# A nanobody against the strand surface of a YhcH/YjgK/YiaL family protein

A single arginine stands out among the many nonpolar strand residues of this site on the target, a YhcH/YjgK/YiaL family protein from Spirochaetia. All structures and effects described here were predicted by computation, and none was checked by experiment.

Target sequence: MLFDVLDTMEWYIPLYPLMRQVIGIMDRSLPHDDEPGQYLVDGIKYEVLSYANGKDAEIQQAREDQMHIVLEGEELISLQEDKDPSVVLIATEGRFVIFKAGEYYKSSLQVGSSNVVKKVVFTLTQPQS

Starting nanobody: DVQLVESGGGLVQPGGSLRLSCAASGRTLSNFNVGWFRQAPGKEREFVVAILWNGRTYDAVSLEGRFTISRDNAKNTVYLQINSLRPEDTAVYYCASEDPRRDPGIIFTPEGSYWGQGTLVTVSS

The two are predicted to dock like this:
Amino acid sequence: MLFDVLDTMEWYIPLYPLMRQVIGIMDRSLPHDDEPGQYLVDGIKYEVLSYANGKDAEIQQAREDQMHIVLEGEELISLQEDKDPSVVLIATEGRFVIFKAGEYYKSSLQVGSSNVVKKVVFTLTQPQS
Amino acid sequence: DVQLVESGGGLVQPGGSLRLSCAASGRTLSNFNVGWFRQAPGKEREFVVAILWNGRTYDAVSLEGRFTISRDNAKNTVYLQINSLRPEDTAVYYCASEDPRRDPGIIFTPEGSYWGQGTLVTVSS
């Protein structure tokens, strides 16, 4: 799991070559304008998600290396792996989280607000050879 | 250096209430993120609630607002009020404190947090 500011995305290109496409898409603000759904743009897949407070309290597993960016609202994230069950993060605008394939996490933030969380999830691995 | 001591655990009936305390020595908690985790028998430790250095609070959605955290800076103590107790709230409750200055988006980590020894809450009929 990686947690950093969007301004540092270029530093991760050697690790995730598709980060170039993420930067290009984010610079055009495409996910901000997109309705919830799945997209394929510039050869990278991303999903736009929108959900109300308290709906995603279940434990989730990353199926592939994936990058989460909060577009509206904020999201409390806790790791649910054996290693670090006490890692707790607050994902806000201007930051990203990358989960490795197979990692378990819980996204559950509800304090004093009924705001919708809107986020984009980029798949950072290409399935094709 | 920094020590955290939890107190206030005990045996309670379903529907009851408890207030847990986390008292610190060696540092003032007012500049720290402070929160509560719990570990039920046979389960992993899980996040319950936090109060940040700036006074903002976050709680786990599954707790349905039954858990309230507060800070008393004069006593260097953080409290957890637990209402409408249920058998599934039975756990050892741990206080944690993290210095937010390195990265304010990180609330707790295993390396950066100080931990208390825990206080047992048992909810039974």
């Amino acid at each position: 799991m990686l947690f950093d500011v969007l301004d540092t995305m270029e530093w991760y290109i050697p690790l995730y070559p598709l980060m170039r496409q993420v930067i290009g898409i984010m610079d055009r603000s495409l996910p901000h304008d997109d309705e919830p759904g799945q997209y394929l743009v510039d050869g990278i897949k991303y999903e736009v998600l929108s959900y109300a407070n308290g709906k995603d309290a279940e434990i989730q597993q990353a199926r592939e290396d994936q990058m989460h960016i909060v577009l509206e609202g904020e999201e409390l994230i806790s790791l649910q792996e054996d290693k670090d069950p006490s890692v707790v993060l607050i994902a806000t605008e201007g930051r990203f989280v990358i989960f490795k394939a197979g990692e378990y996490y819980k996204s559950s933030l509800q304090v004093g607000s009924s705001n919708v969380v809107k986020k984009v999830v980029f798949t950072l691995t290409q399935p094709q050879s | 250096d920094v020590q955290l001591v939890e107190s206030g655990g005990g045996l309670v009936q379903p529907g009851g209430s408890l207030r847990l305390s986390c008292a610190a020595s060696g540092r003032t908690l007012s500049n720290f993120n402070v929160g509560w985790f719990r570990q039920a028998p046979g389960k992993e430790r899980e996040f319950v609630v936090a109060i940040l250095w700036n006074g903002r609070t976050y709680d786990a959605v599954s707790l349905e607002g039954r858990f309230t955290i507060s800070r008393d800076n004069a006593k260097n103590t953080v409290y957890l009020q637990i209402n409408s107790l249920r058998p599934e709230d039975t756990a050892v409750y741990y206080c944690a404190s993290e210095d937010p200055r390195r990265d304010p988006g990180i609330i707790f980590t295993p390396e950066g947090s100080y931990w208390g020894q825990g206080t047992l809450v048992t909810v039974s009929s």

Residues were numbered sequentially along each chain, without an antibody scheme. The binder's CDR3 made backbone hydrogen bonds to target Val88 and Ile90, while CDR2 and the framework covered the neighbouring surface. Binder Asp103 formed a salt bridge with the arginine, Arg95. Each mutant was built from the current lead and compared with it, beginning with the starting design.

## CDR2 and the CDR3 strand pairing

Tyr58Ser, Asp59Trp and Phe108Tyr together appeared to lower the predicted affinity. In CDR2, Tyr58 had packed against target Leu76, Ile90 and Val111, whereas serine only grazed Ile90 and Gln110. Trp59 reached target Gly112, and Tyr108 kept the backbone bond to target Val88. Uncovering the nonpolar patch was a plausible cost, although no swap was isolated.

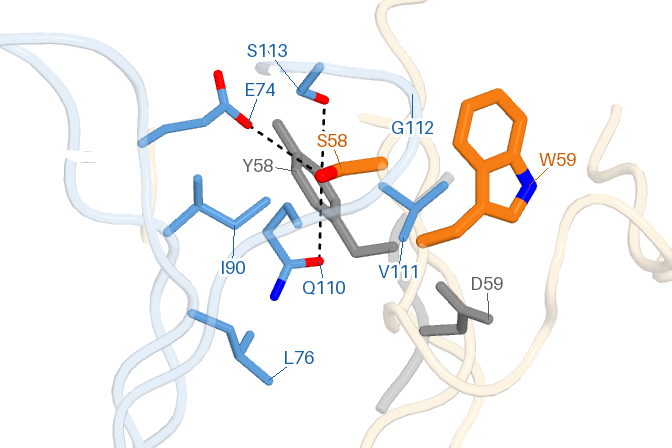
Tyr58Ser and Asp59Trp near target Leu76, Ile90 and Gly112, with old side chains gray, new ones orange and target residues blue. Throughout, dashed lines are the polar contacts of just the one model drawn; a bond that most other predictions lack is treated as absent in the text.

With Gly105Ser, modelled binding held about steady. Serine preserved the backbone bond to target Ile90 and added packing against Phe3 and Arg95. This CDR3 position evidently had room for a side chain, but the swap was not kept.

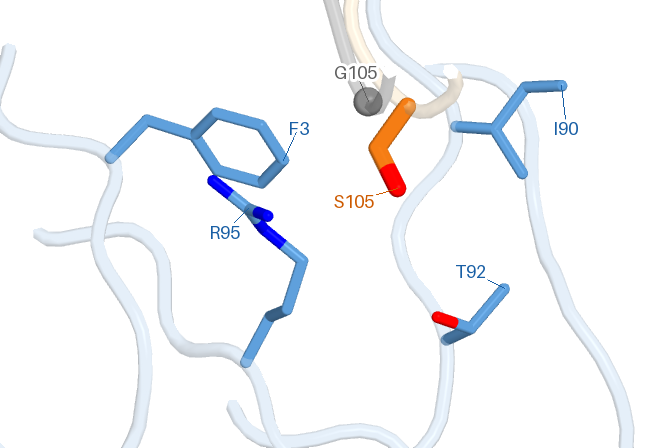
Gly105Ser beside target Phe3, Ile90 and Arg95.

The pair Ile106Asp and Phe108Tyr was predicted to underperform the current lead by a wide margin. No reliable bound structure emerged. Binder Ile106 had rested on target Phe3 and Leu89, where a carboxylate would probably be poorly accommodated, but Tyr108 may also have contributed.

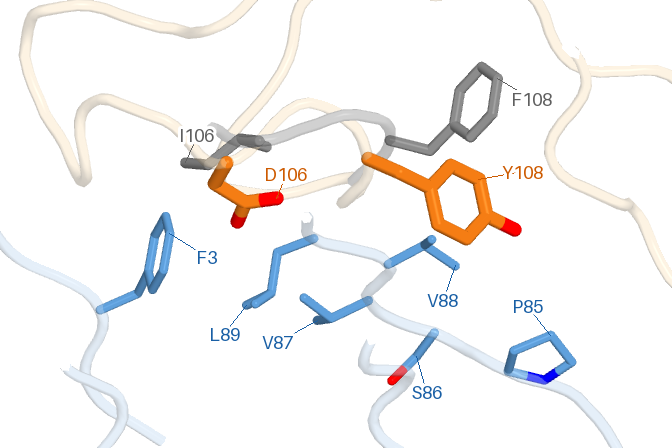
Ile106Asp and Phe108Tyr near target Phe3, Val88 and Leu89.

## The CDR3 loop around Arg95

Given Asp103Ser alone, the binder was expected to bind less well. Aspartate had paired with target Arg95, while the neutral serine made no stable contact with the target. The result suggested that the charge pair was useful.

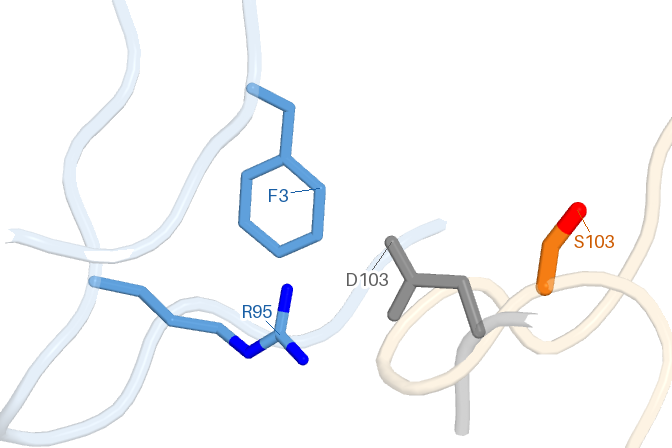
Asp103Ser near target Phe3 and Arg95.

Combining Asp103Ser with Phe108Leu amounted to a large predicted loss. The mutant lacked the acid that had bridged to target Arg95 and had a smaller side chain where Phe108 had covered Val88. Its placement was too uncertain to show why it fell further than the single swap.

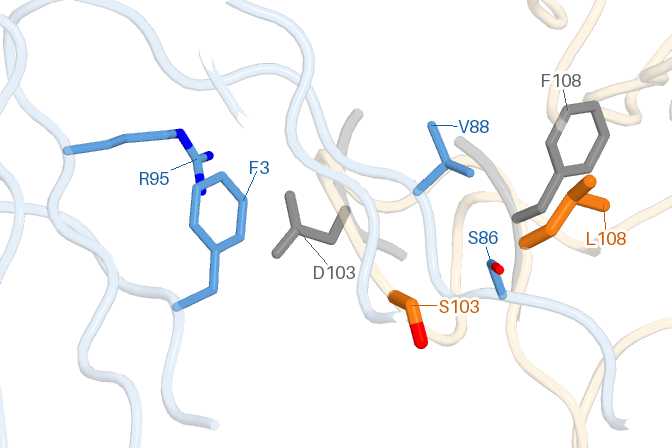
Asp103Ser and Phe108Leu near target Arg95, Ser86 and Val88.

Following Arg56Leu, Gly105Leu and Ile107Asn, computed binding was much weaker. The complex could not be modelled with confidence. Binder Arg56 had formed a salt bridge with target Glu74, and Ile107 had lain against Val88, Leu89 and Ile90. Removing that charge or placing an amide on those nonpolar residues could explain the drop, leaving the effect of Leu105 unknown.

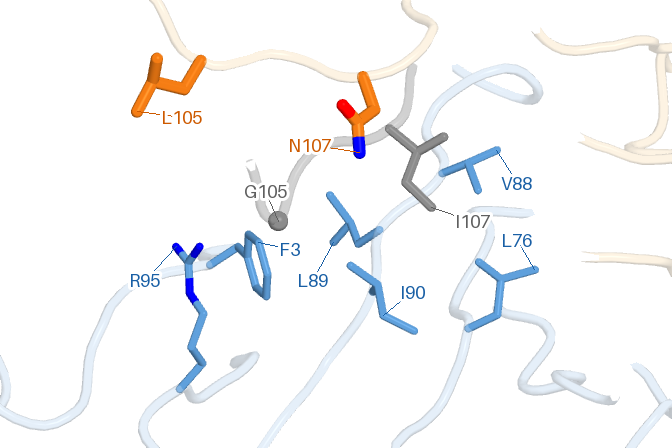
Gly105Leu and Ile107Asn, overlaid on the earlier design's pose, near target Phe3, Val88, Ile90 and Arg95.

Asp103Phe appeared to leave the predicted affinity lower. Like serine, phenylalanine gave up the salt bridge to target Arg95 and found no lasting contact in return. That small and bulky replacements both fell short pointed to charge as the useful property here.

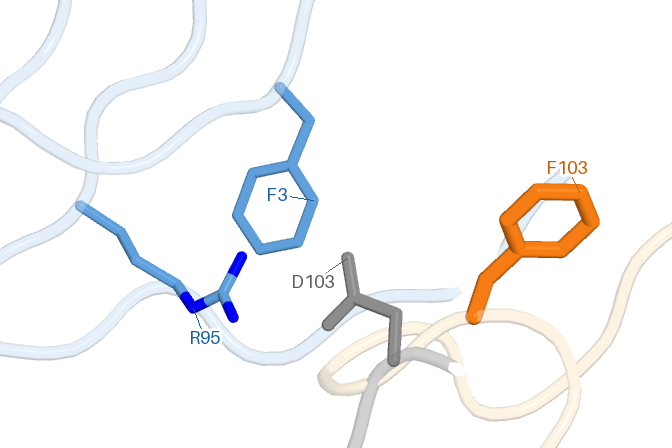
Asp103Phe near target Phe3 and Arg95.

## The nonpolar strand face and the supporting loop

With Ile107Phe and Phe108Leu, modelled binding deteriorated sharply. Both original residues had packed on target Val88 and bonded to its backbone, and the mutant had no dependable docked position. A rigid ring at 107 may have fitted the strand less well than isoleucine, though the swaps were not separated.

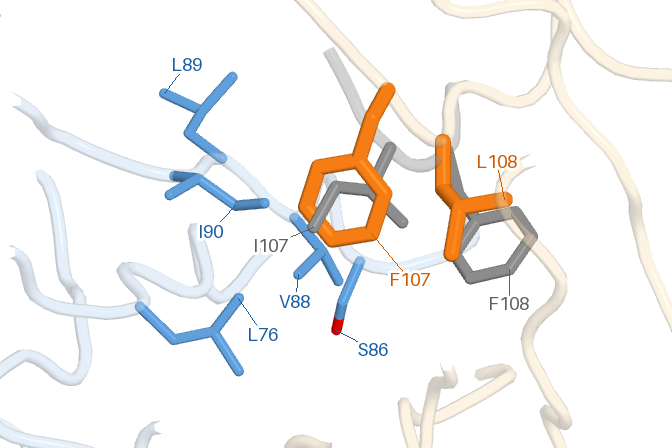
Ile107Phe and Phe108Leu near target Val88, Leu89 and Ile90.

The pair Gly105Phe and Phe108Leu was predicted to outperform the current lead by a wide margin. Where glycine had offered only its backbone bond, Phe105 also packed against target Phe3, Ile90, Thr92 and Arg95. Leu108 stayed bonded to target Val88 and reached Pro85, and framework Glu44 gained a salt bridge with target Lys106. Filling the space at 105 probably helped, but the credit belonged to the pair. This mutant became the current lead, showing that Leu108 was not harmful in every setting.

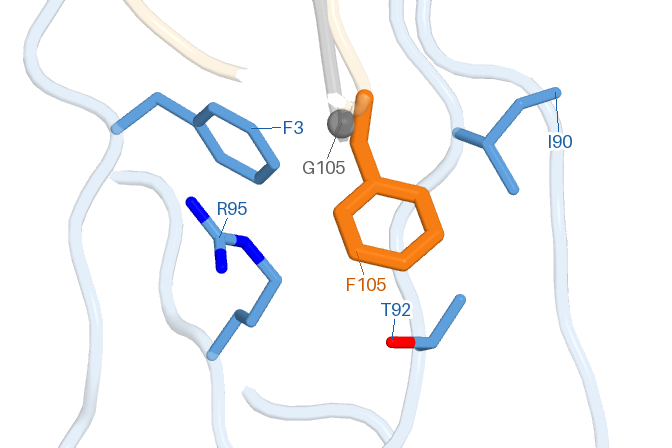
Gly105Phe beside target Phe3, Ile90, Thr92 and Arg95.

Given Pro100Arg, the binder was expected to bind better. Neither residue made a stable target contact, so direct interactions did not explain the gain. Elsewhere, binder Arg45, Phe47 and Leu52 picked up packing on target Asp84, Val88 and Ile90, respectively, perhaps because replacing proline let CDR3 settle differently. The swap was carried forward.

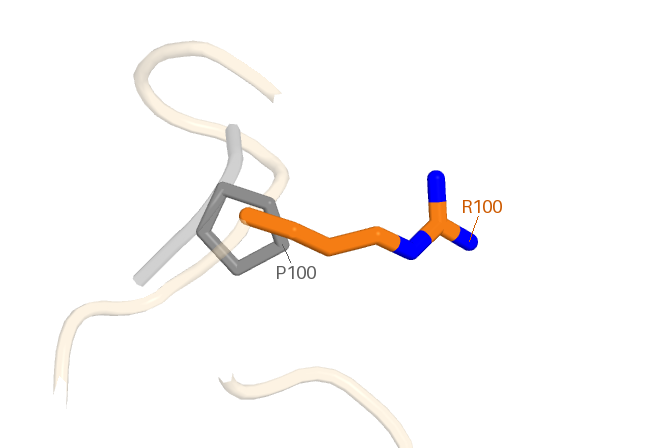
Pro100Arg, with no target residue close enough to be drawn.

Phe105Gly with Leu108Val amounted to a predicted loss. The backbone bonds survived, but glycine surrendered the packing around target Phe3 and Arg95, and the shorter valine touched Val87 in place of Pro85 and Ser86. Strand pairing thus seemed to benefit from side-chain coverage, and the current lead was retained.

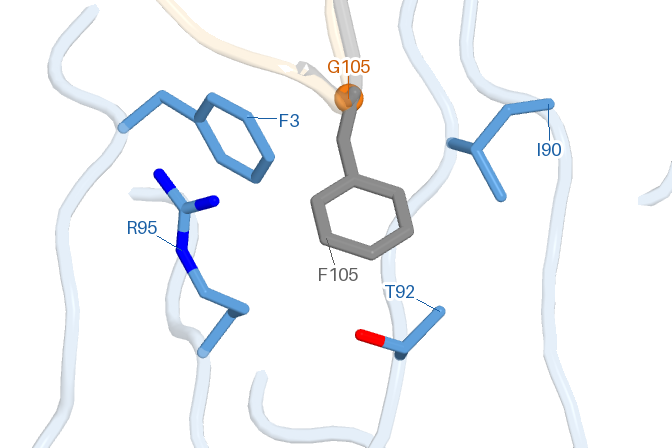
Phe105Gly beside target Phe3, Ile90, Thr92 and Arg95.

Following Glu98Arg, Phe105Asp and Thr109His, computed binding was stronger. Asp105 packed less widely than phenylalanine, but kept its contact with target Phe3 and its backbone bond to Ile90 while forming a salt bridge with Arg95. His109 packed on target Val87, whereas threonine had only brushed Ser86. Position 98 had no stable target contact before or after. Either the charge pair or the new packing could have helped, and all three swaps entered the current lead.

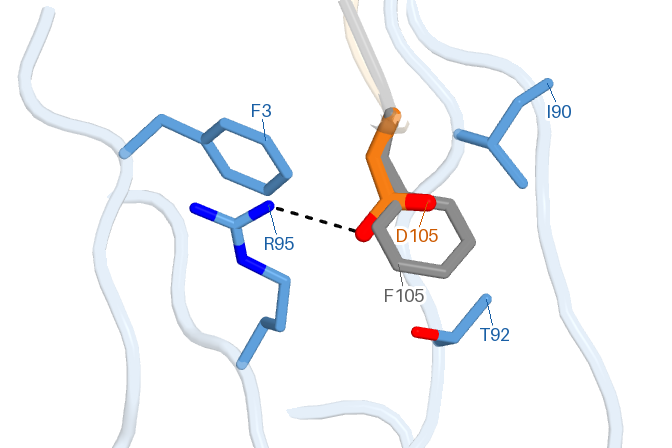
Phe105Asp beside target Phe3, Ile90, Thr92 and Arg95.

## The Glu74 patch and the ends of the paired strand

Tyr58Leu, Asp59Glu and Asp105Arg together appeared to leave the predicted affinity far lower. No trustworthy complex was obtained. Arginine at 105 replaced a partner of target Arg95 with a like charge, making repulsion a reasonable inference. The mutant also lacked the Tyr58 ring that had covered target Glu74, Leu76 and Ile90, while Asp59 had scarcely touched the target.

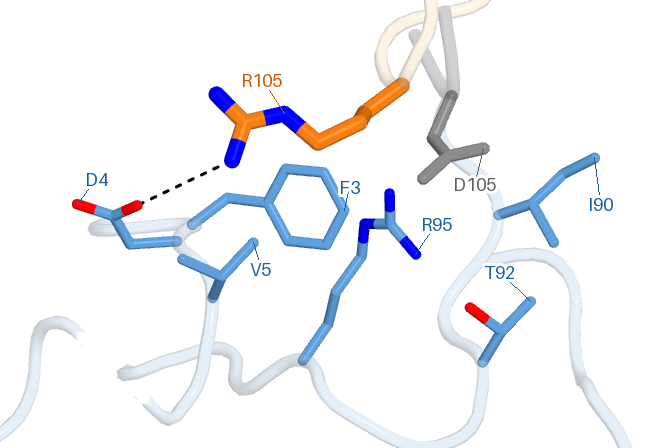
Asp105Arg near target Phe3, Ile90 and Arg95.

With Leu108Phe and His109Ser, modelled binding deteriorated greatly. Phe108 kept the backbone bond to target Val88 but did not pack on Pro85, and Ser109 only skimmed Val87, which histidine had covered. Binder Glu44 and Arg45 also lost their contacts with target Lys106 and Asp84. This end of CDR3 may therefore have helped to seat the framework.

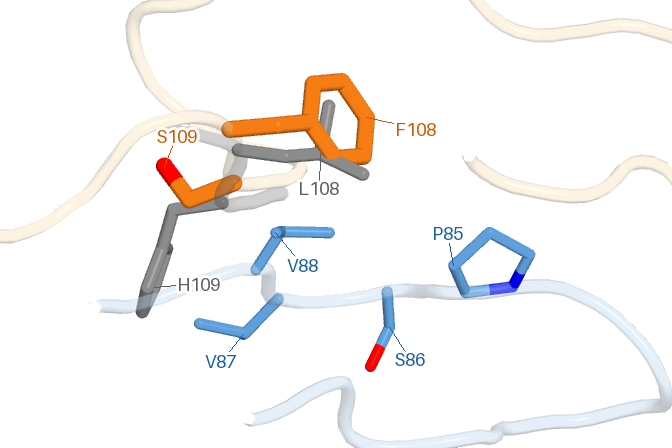
Leu108Phe and His109Ser along target Pro85, Ser86, Val87 and Val88.

Tyr58Phe was predicted to roughly match the current lead. Phenylalanine lost the hydrogen bond to target Glu74 and the packing on Glu74 and Leu76, but stayed on Ile90 and reached Gln110. The hydroxyl thus seemed dispensable when the ring remained. The swap was not adopted.

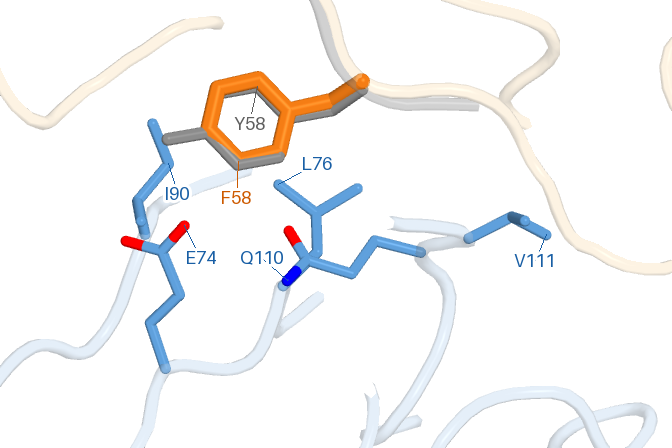
Tyr58Phe near target Glu74, Leu76, Ile90 and Gln110.

## The interface as a whole

The best design carried Glu98Arg, Pro100Arg, Gly105Asp, Phe108Leu and Thr109His relative to the start. It was predicted to bind far better than the starting nanobody, with a confidently modelled interface.

Final nanobody: DVQLVESGGGLVQPGGSLRLSCAASGRTLSNFNVGWFRQAPGKEREFVVAILWNGRTYDAVSLEGRFTISRDNAKNTVYLQINSLRPEDTAVYYCASRDRRRDPDIILHPEGSYWGQGTLVTVSS

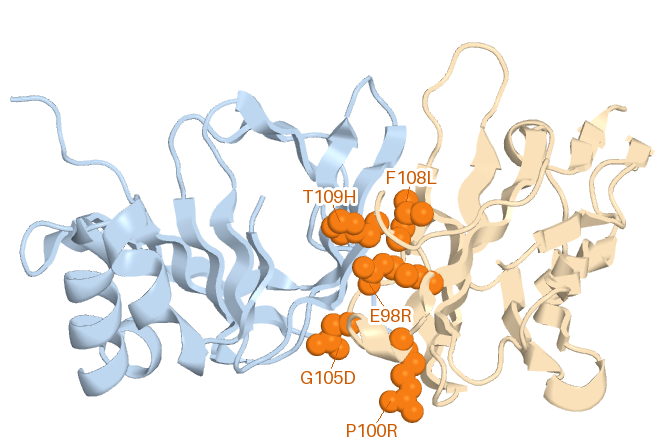
The whole final complex, with the target pale blue, the binder pale orange and side chains that differ from the start as orange spheres.

The predictions favored a CDR3 whose backbone paired with target Val88 and Ile90, with isoleucines at binder 106 and 107 covering the nonpolar face and Leu108 and His109 covering Pro85 through Val88. Near target Arg95, they favored aspartate at 103, and aspartate or phenylalanine at 105, each of those two having arrived with other swaps. Arginine at 100 was preferred to proline, apparently indirectly. Outside CDR3, the favored designs kept an aromatic ring at 58 over target Ile90, Arg56 opposite target Glu74, and Glu44 opposite target Lys106.

The clearest change to avoid was removing the acid at 103. Combined swaps also argued, less directly, against a positive charge at 105, polar residues at 106 or 107, a ring at 107, losing the ring at 58, and pairing phenylalanine at 108 with serine at 109.